Changing an antibody Fv against a heavy metal-binding domain-containing protein

The target is a heavy metal-binding domain-containing protein from unclassified Deltaproteobacteria, possibly a single domain of it: MITVHASDFANRKIVRTLGIVTHEHIFGVGLVQDLDLKRFNGGVSISWEEKVRGGRDLCIRSIEDEAIEMGGNGVIGVDVIYQVLSTHNDMVMWLVAARGTAVIIDERGF

The starting Fv, with its heavy chain (HC) and light chain (LC) each numbered sequentially: VH: QVQLVQSGAEVKKPGASVKVSCKASGYSFTNLTMHWVRQAPGQRLEWMGWIPVWDGRTKYSQKFQGRVTITRDTSASTAYMELSSLRSEDTAVYYCAGVDILSDARLAFGYWGQGTLVTVSS VL: DIQMTQSPSTLSASVGDRVTITCRASQSISNKLAWYQQKPGKAPKLLIYDASSLQSGVPSRFSGSGSGTEFTLTISSLQPDDFATYYCQQSQKTPWTFGQGTKVEIK

Modelled complex:
């Protein structure tokens, strides 16, 4: 699977565009479960970063899976959106969303 | 042109596993999505799952989830289907079927193996 | 899952007859419908893809039509080689599903 932010590829030919692929993932990050808040090491929460990165990776995998369902082998124009939706009790609710265009790429001879 | 040649017929007892191979000859193996489809005697064709050869991400029919494993070996141009915990109702002809994503028929089974009879009897 | 229903289940015909087989999907599948021919002991053979497109090497007496939920395979003049079982199959949504088949027999 070839997945890029760019709208084209070096040394590859897009032979067909199939349509838009999108995925949204909403998840919570808990303050109590993240004991790194007691350590102010540059203000970074490694567990929060891992959860947000996990959400991004899930969205990208999901739009790739959708492209395969449509008969494609690539996704171009990939864009990822990150947004905090709310804070509720000791939880921060995140939205991660991805979109792109499913394509068929001719990889014969490359 | 792609040709698909499957491994030979097998006789198994209930509870055993079977692994069927499907060797592609010609070129374009990496442009295939390989599907596995079975047909019990006198019954319709039944889709079991697929593997896009270029990516390796499998998808299985819910009916077979947990019992079927589809793999490929690109260096051998061969796809495999393994079905575990066999029952008598798994007696069928098992086909590999190829979809070439670069063809005009990119959502249809353009290439079929000859079929592999798997008989499950006690 | 998308259910595919064919009619008739069995059809008796003579060489030279015009044969029509129908396939109905339980929900819209756009044009993502294929037709296959299968003879006893053999793998299926692709005849029609995208509802109406003729596969390379298939005789022009075979034709397909329809979209959405209703589809038709037509054999304009039945030949001796055409006595077989025919299946429709949708590729709109996994699991890809087949009709129950239509057996075309000699009258």

Every structure and binding outcome here is a prediction from a modeled interface, not a measurement.

The HC I101V variant is predicted to lose affinity relative to the start. In CDR-H3, I101 rests against the target's N73. The shorter valine keeps that contact and adds target G72, while HC R106 reaches target I104. These contacts do not explain the loss, and the start remains the running best.

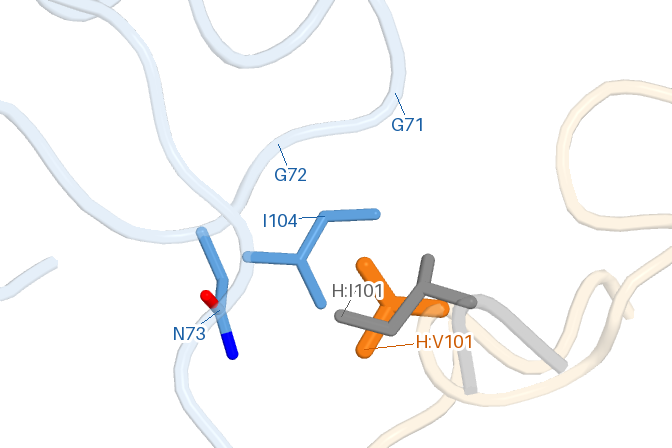
HC I101V near target G71, G72, N73 and I104, with the old side chain gray, the new one orange and the target's residues blue. In every panel, a dashed line is a polar contact in that particular model; only those that persist from model to model count as bonds in the text.

If HC D55T and I101V are made together, predicted binding is comparable to the start. In CDR-H2, D55 hydrogen-bonds to the backbone of target M1, whereas threonine packs against that residue. V101 sits as before. HC W54 gains target M1 and I68, and HC R57 loses its packing against target E64. Since I101V alone is unfavorable, threonine may be compensating. Neither change is kept.

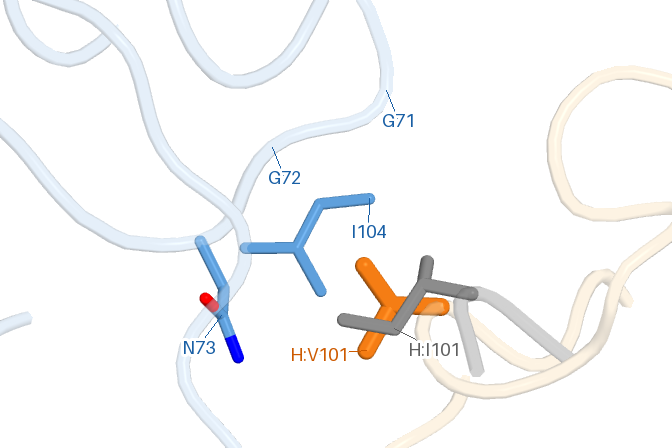
HC I101V beside target G72 and N73.

The HC S28Y variant probably binds as strongly as the start, according to the model. This CDR-H1 serine only grazes the target's R108, and tyrosine is long enough to lie against it. The added contact brings no clear benefit, so serine stays.

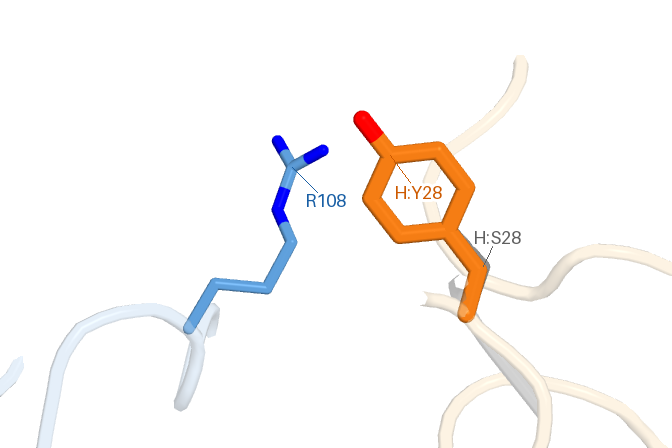
HC S28Y beside target R108.

I'd call HC R106F a predicted winner for binding the target. In CDR-H3, R106 lies against the target's R16, putting like charges close together. Phenylalanine keeps that contact without the charge and extends to target L18, G71 and I104, while HC D104 gains a salt bridge to R16. Covering this partly hydrophobic patch and improving the charge pairing plausibly help in this setting. The variant becomes the running best.

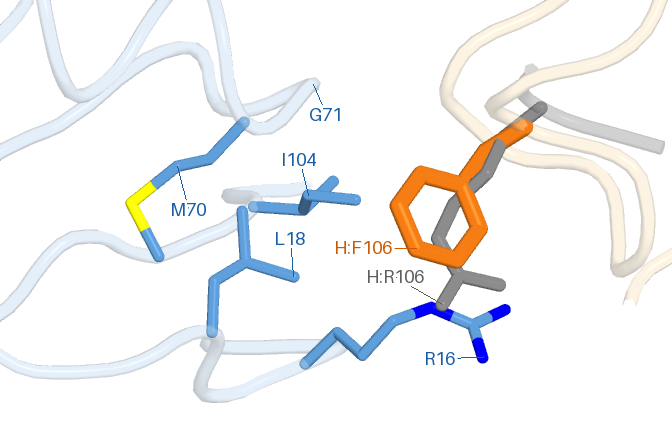
HC R106F among target R16, L18, G71 and I104.

The HC D55N and L102Y variant is predicted to lose a great deal of affinity. In the running best, D55 skims target M1 and I68, and L102 in CDR-H3 packs against target D106 and R108. The variant cannot be placed reliably on the target, so its contacts offer no explanation and neither change can be singled out. Both are dropped.

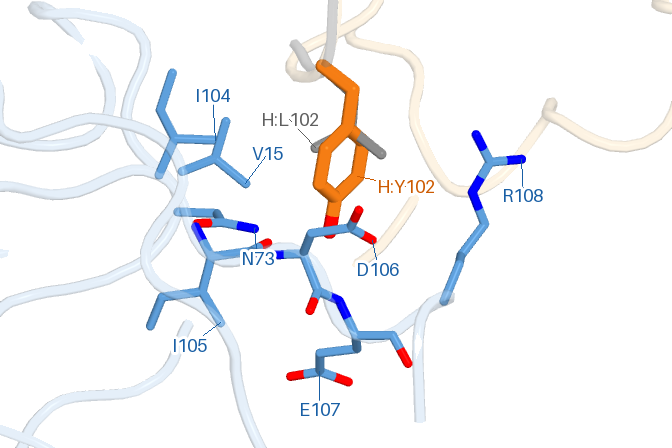
HC L102Y, laid onto the running best's pose, near target I104, D106 and R108.

If HC W54Q is made, binding is expected to be comparable. The CDR-H2 tryptophan leans on the target's N73, while glutamine hydrogen-bonds to it, and HC D55 settles against target M1. A polar bond seems a fair trade for the ring's packing, but the running best is unchanged.

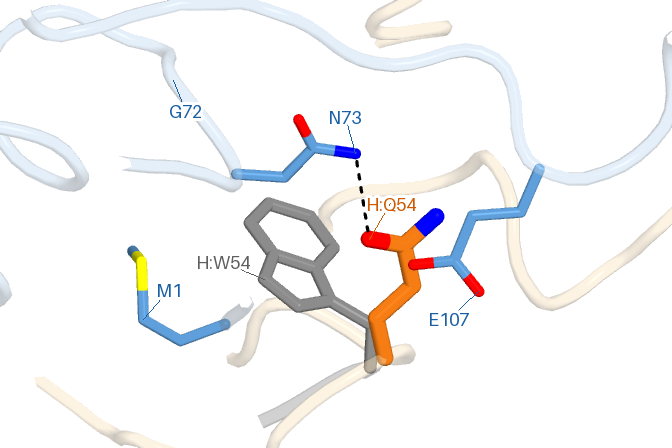
HC W54Q beside target N73.

The HC W54Y and F106R variant probably binds much less strongly, going by the prediction. Y54 keeps the contact with target N73 and adds a hydrogen bond to the backbone of target G72. R106 gives up target L18, G71 and I104 and returns a positive charge to the vicinity of target R16. Undoing the earlier gain may account for some of the loss, but the changes are not separated here. Neither is kept.

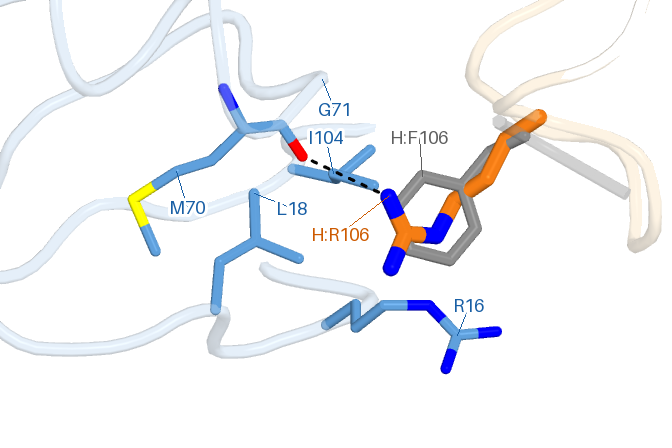
HC F106R near target R16, L18, G71 and I104.

I'd call HC R57H a loser for predicted binding. From CDR-H2, R57 forms salt bridges with E64 and D65 on a target helix and packs against the target's R61, E64 and I68. Histidine, shorter and mostly uncharged, only brushes D65. The acidic pair apparently rewards a long, positive side chain despite the like charge of R61 nearby, so arginine stays.

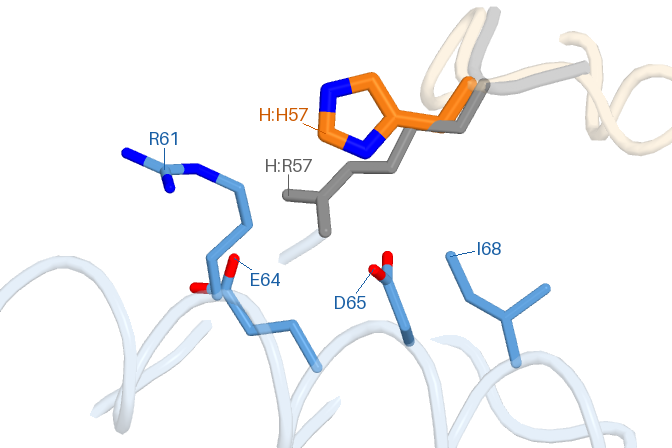
HC R57H facing target R61, E64, D65 and I68.

The HC Y27L, P52R and L102M variant is predicted to lose affinity sharply. Beforehand, Y27 in CDR-H1 just reaches target R108, P52 in CDR-H2 grazes target I68, and L102 lies against target D106 and R108. No dependable pose emerges afterward. Replacing a proline with a bulky, charged residue could disturb its loop, but that is a guess, and all the changes are discarded.

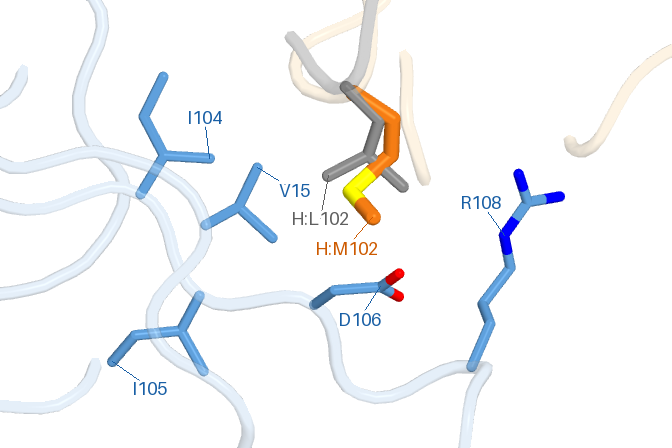
HC L102M, overlaid on the running best's pose, near target I104, D106 and R108.

If HC D55G, I101L and S103V are made, predicted binding is far poorer. D55 and the CDR-H3 residue S103 have only marginal contacts, the latter with target R16, while I101 rests on target N73. The variant's placement is too uncertain to show what goes wrong, and the running best stands.

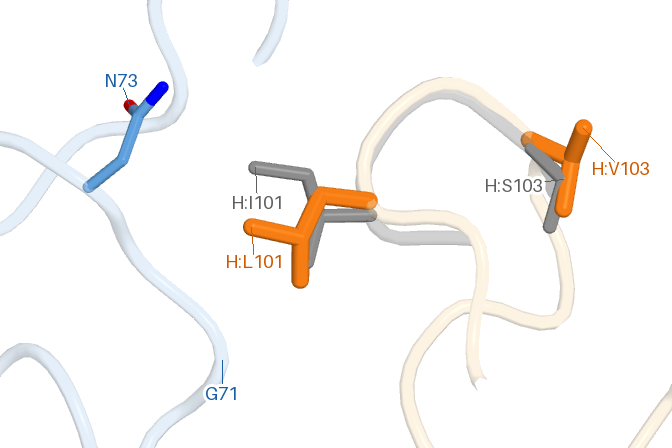
HC I101L and S103V, overlaid on the running best's pose, with target G71 and N73.

The HC Y27L, W54S and F106W variant is expected to bind much less strongly. Neither L27 nor the small S54 holds a steady contact, so position 54 no longer engages target N73. W106 covers the same patch as phenylalanine, but the salt bridge from HC D104 to target R16 disappears. Either loss could contribute, and none of the changes is kept.

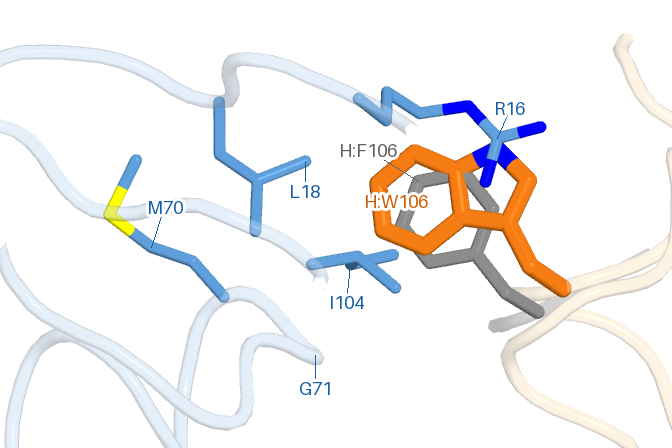
HC F106W among target R16, L18, G71 and I104.

I'd call HC Y27E, L102R and F106L, taken together, a heavy loser for predicted binding. These changes put charges at positions that touch target R108 and remove the ring from the patch around target L18. R102 might be repelled by R108, but without a trustworthy pose the cause stays unknown. The running best holds.

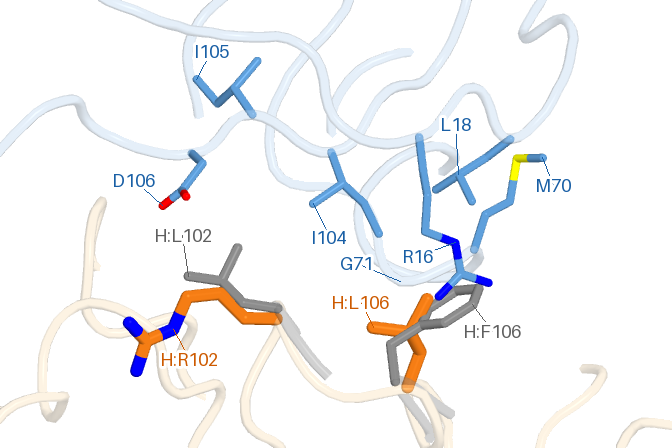
HC F106L and L102R near target R16, L18, I104 and D106.

The HC D104E variant is predicted to keep its affinity. Aspartate and the longer glutamate both form a salt bridge from CDR-H3 to the target's R16, suggesting that this pairing tolerates a little extra length. Aspartate is retained.

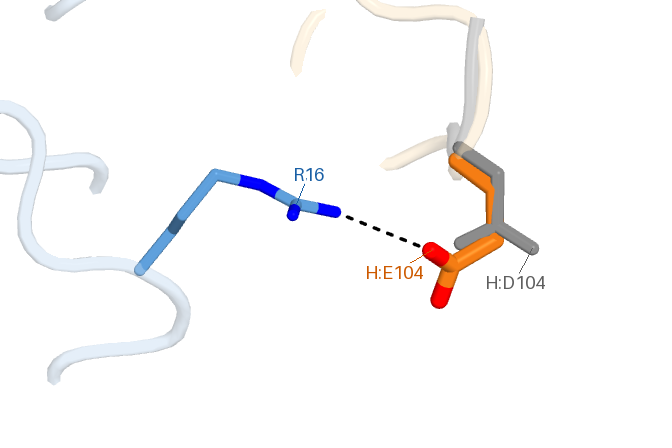
HC D104E beside target R16.

If HC D55N and F106Y are made, modeled binding is comparable. N55 skims target M1 and I68 just as aspartate does. Y106 covers target R16, L18, G71 and I104 as phenylalanine does, and HC I101 also reaches I104. The patch seems to accept the extra hydroxyl, but neither change is carried forward.

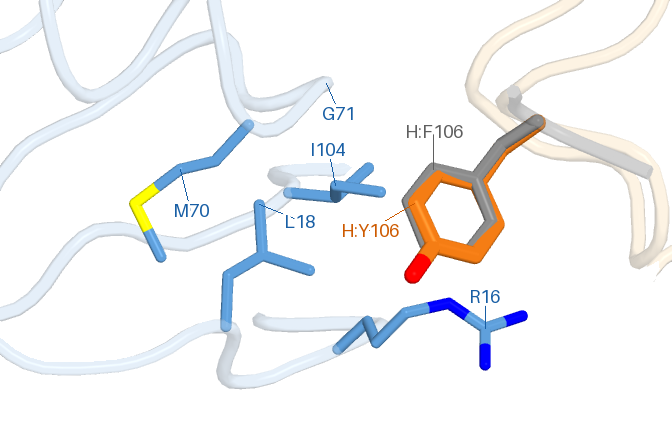
HC F106Y among target R16, L18, G71 and I104.

The HC W54Q and L102Y variant probably binds more strongly, the model suggests. Q54 replaces packing on target N73 with a hydrogen bond and also touches target E107. Y102 keeps leucine's contacts with target D106 and R108, adds target I104, and hydrogen-bonds to the backbone of target I105 and E107. HC N31 now meets R108 too.

Because W54Q alone is neutral, tyrosine's mix of packing and hydrogen bonding is the likelier source of the gain. Yet L102Y fares badly alongside D55N with W54 still present, so it appears to depend on its companions. This variant becomes the running best.

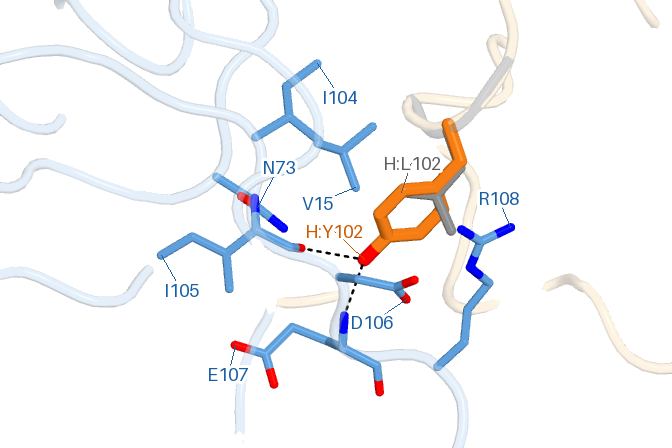
HC L102Y near target I104, I105, D106, E107 and R108.

I'd call HC D55N, S103G and F106R together a predicted winner. N55 loosens the contact with target M1, and G103 loses serine's faint touch on target R16. R106 trades the ring's broad packing for a hydrogen bond to the backbone of target M70, again lying close to the like charge of R16. The salt bridge from HC D104 to R16 is lost, as is the packing of HC R57 against target E64.

These mostly reduced contacts do not explain the gain. Glycine may let CDR-H3 settle differently, but no design isolates it. All three changes are kept.

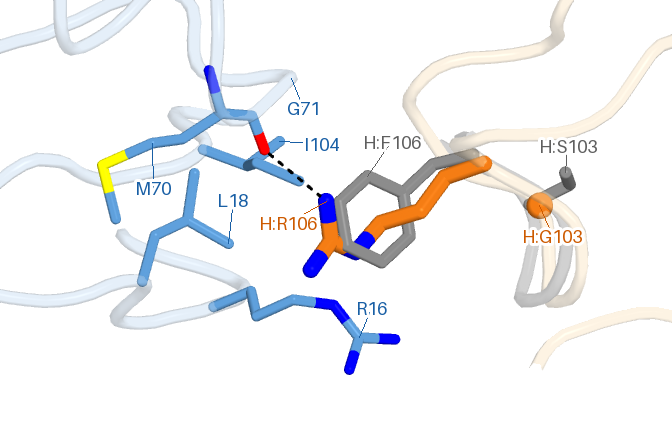
HC F106R and S103G near target R16, L18, M70 and I104.

That design is the best overall, differing from the start by HC W54Q, D55N, L102Y and S103G, with arginine restored at 106. It is predicted to bind far better than the start, with moderate confidence in the modeled interface: VH: QVQLVQSGAEVKKPGASVKVSCKASGYSFTNLTMHWVRQAPGQRLEWMGWIPVQNGRTKYSQKFQGRVTITRDTSASTAYMELSSLRSEDTAVYYCAGVDIYGDARLAFGYWGQGTLVTVSS VL: DIQMTQSPSTLSASVGDRVTITCRASQSISNKLAWYQQKPGKAPKLLIYDASSLQSGVPSRFSGSGSGTEFTLTISSLQPDDFATYYCQQSQKTPWTFGQGTKVEIK

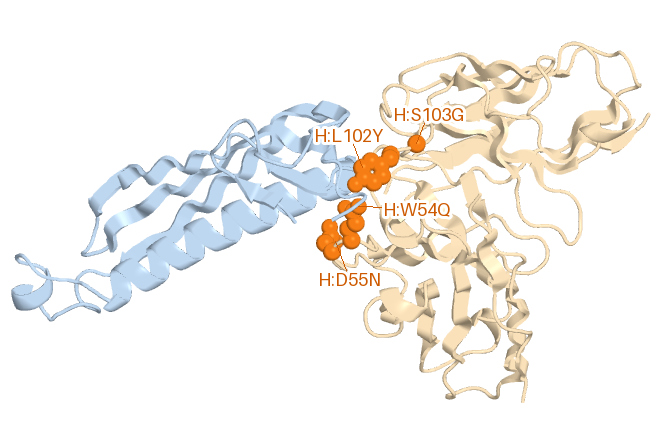
The final complex, with the target pale blue, the binder pale orange and the side chains that differ from the start as orange spheres.

Against this target, the predictions favor a long, positive side chain at HC 57 to pair with target E64 and D65. Along the same helix, HC W50 packs against target I68 and E69, while HC K59 forms a salt bridge and LC T94 hydrogen bonds with E69. These last three positions persist throughout, though substitutions there are untested.

The predictions also favor tyrosine at HC 102, accompanied by glutamine at HC 54. In the best design, the tyrosine packs against target V15, I104, D106 and R108 and hydrogen-bonds to the backbone of I105 and E107, while both residues hydrogen-bond to target N73. Isoleucine is the preferred neighbor for N73 at HC 101. HC 106 depends on context: phenylalanine or tyrosine suits the patch around target L18, but arginine serves in the design carrying Q54, N55, Y102 and G103.

The predictions argue against histidine at HC 57 and against valine at HC 101 on its own. They also give reason for caution with combinations that replace HC Y27 or P52, although those changes never appear alone. Extra contacts do not guarantee a predicted gain, and a change is best judged together with the ones that accompany it.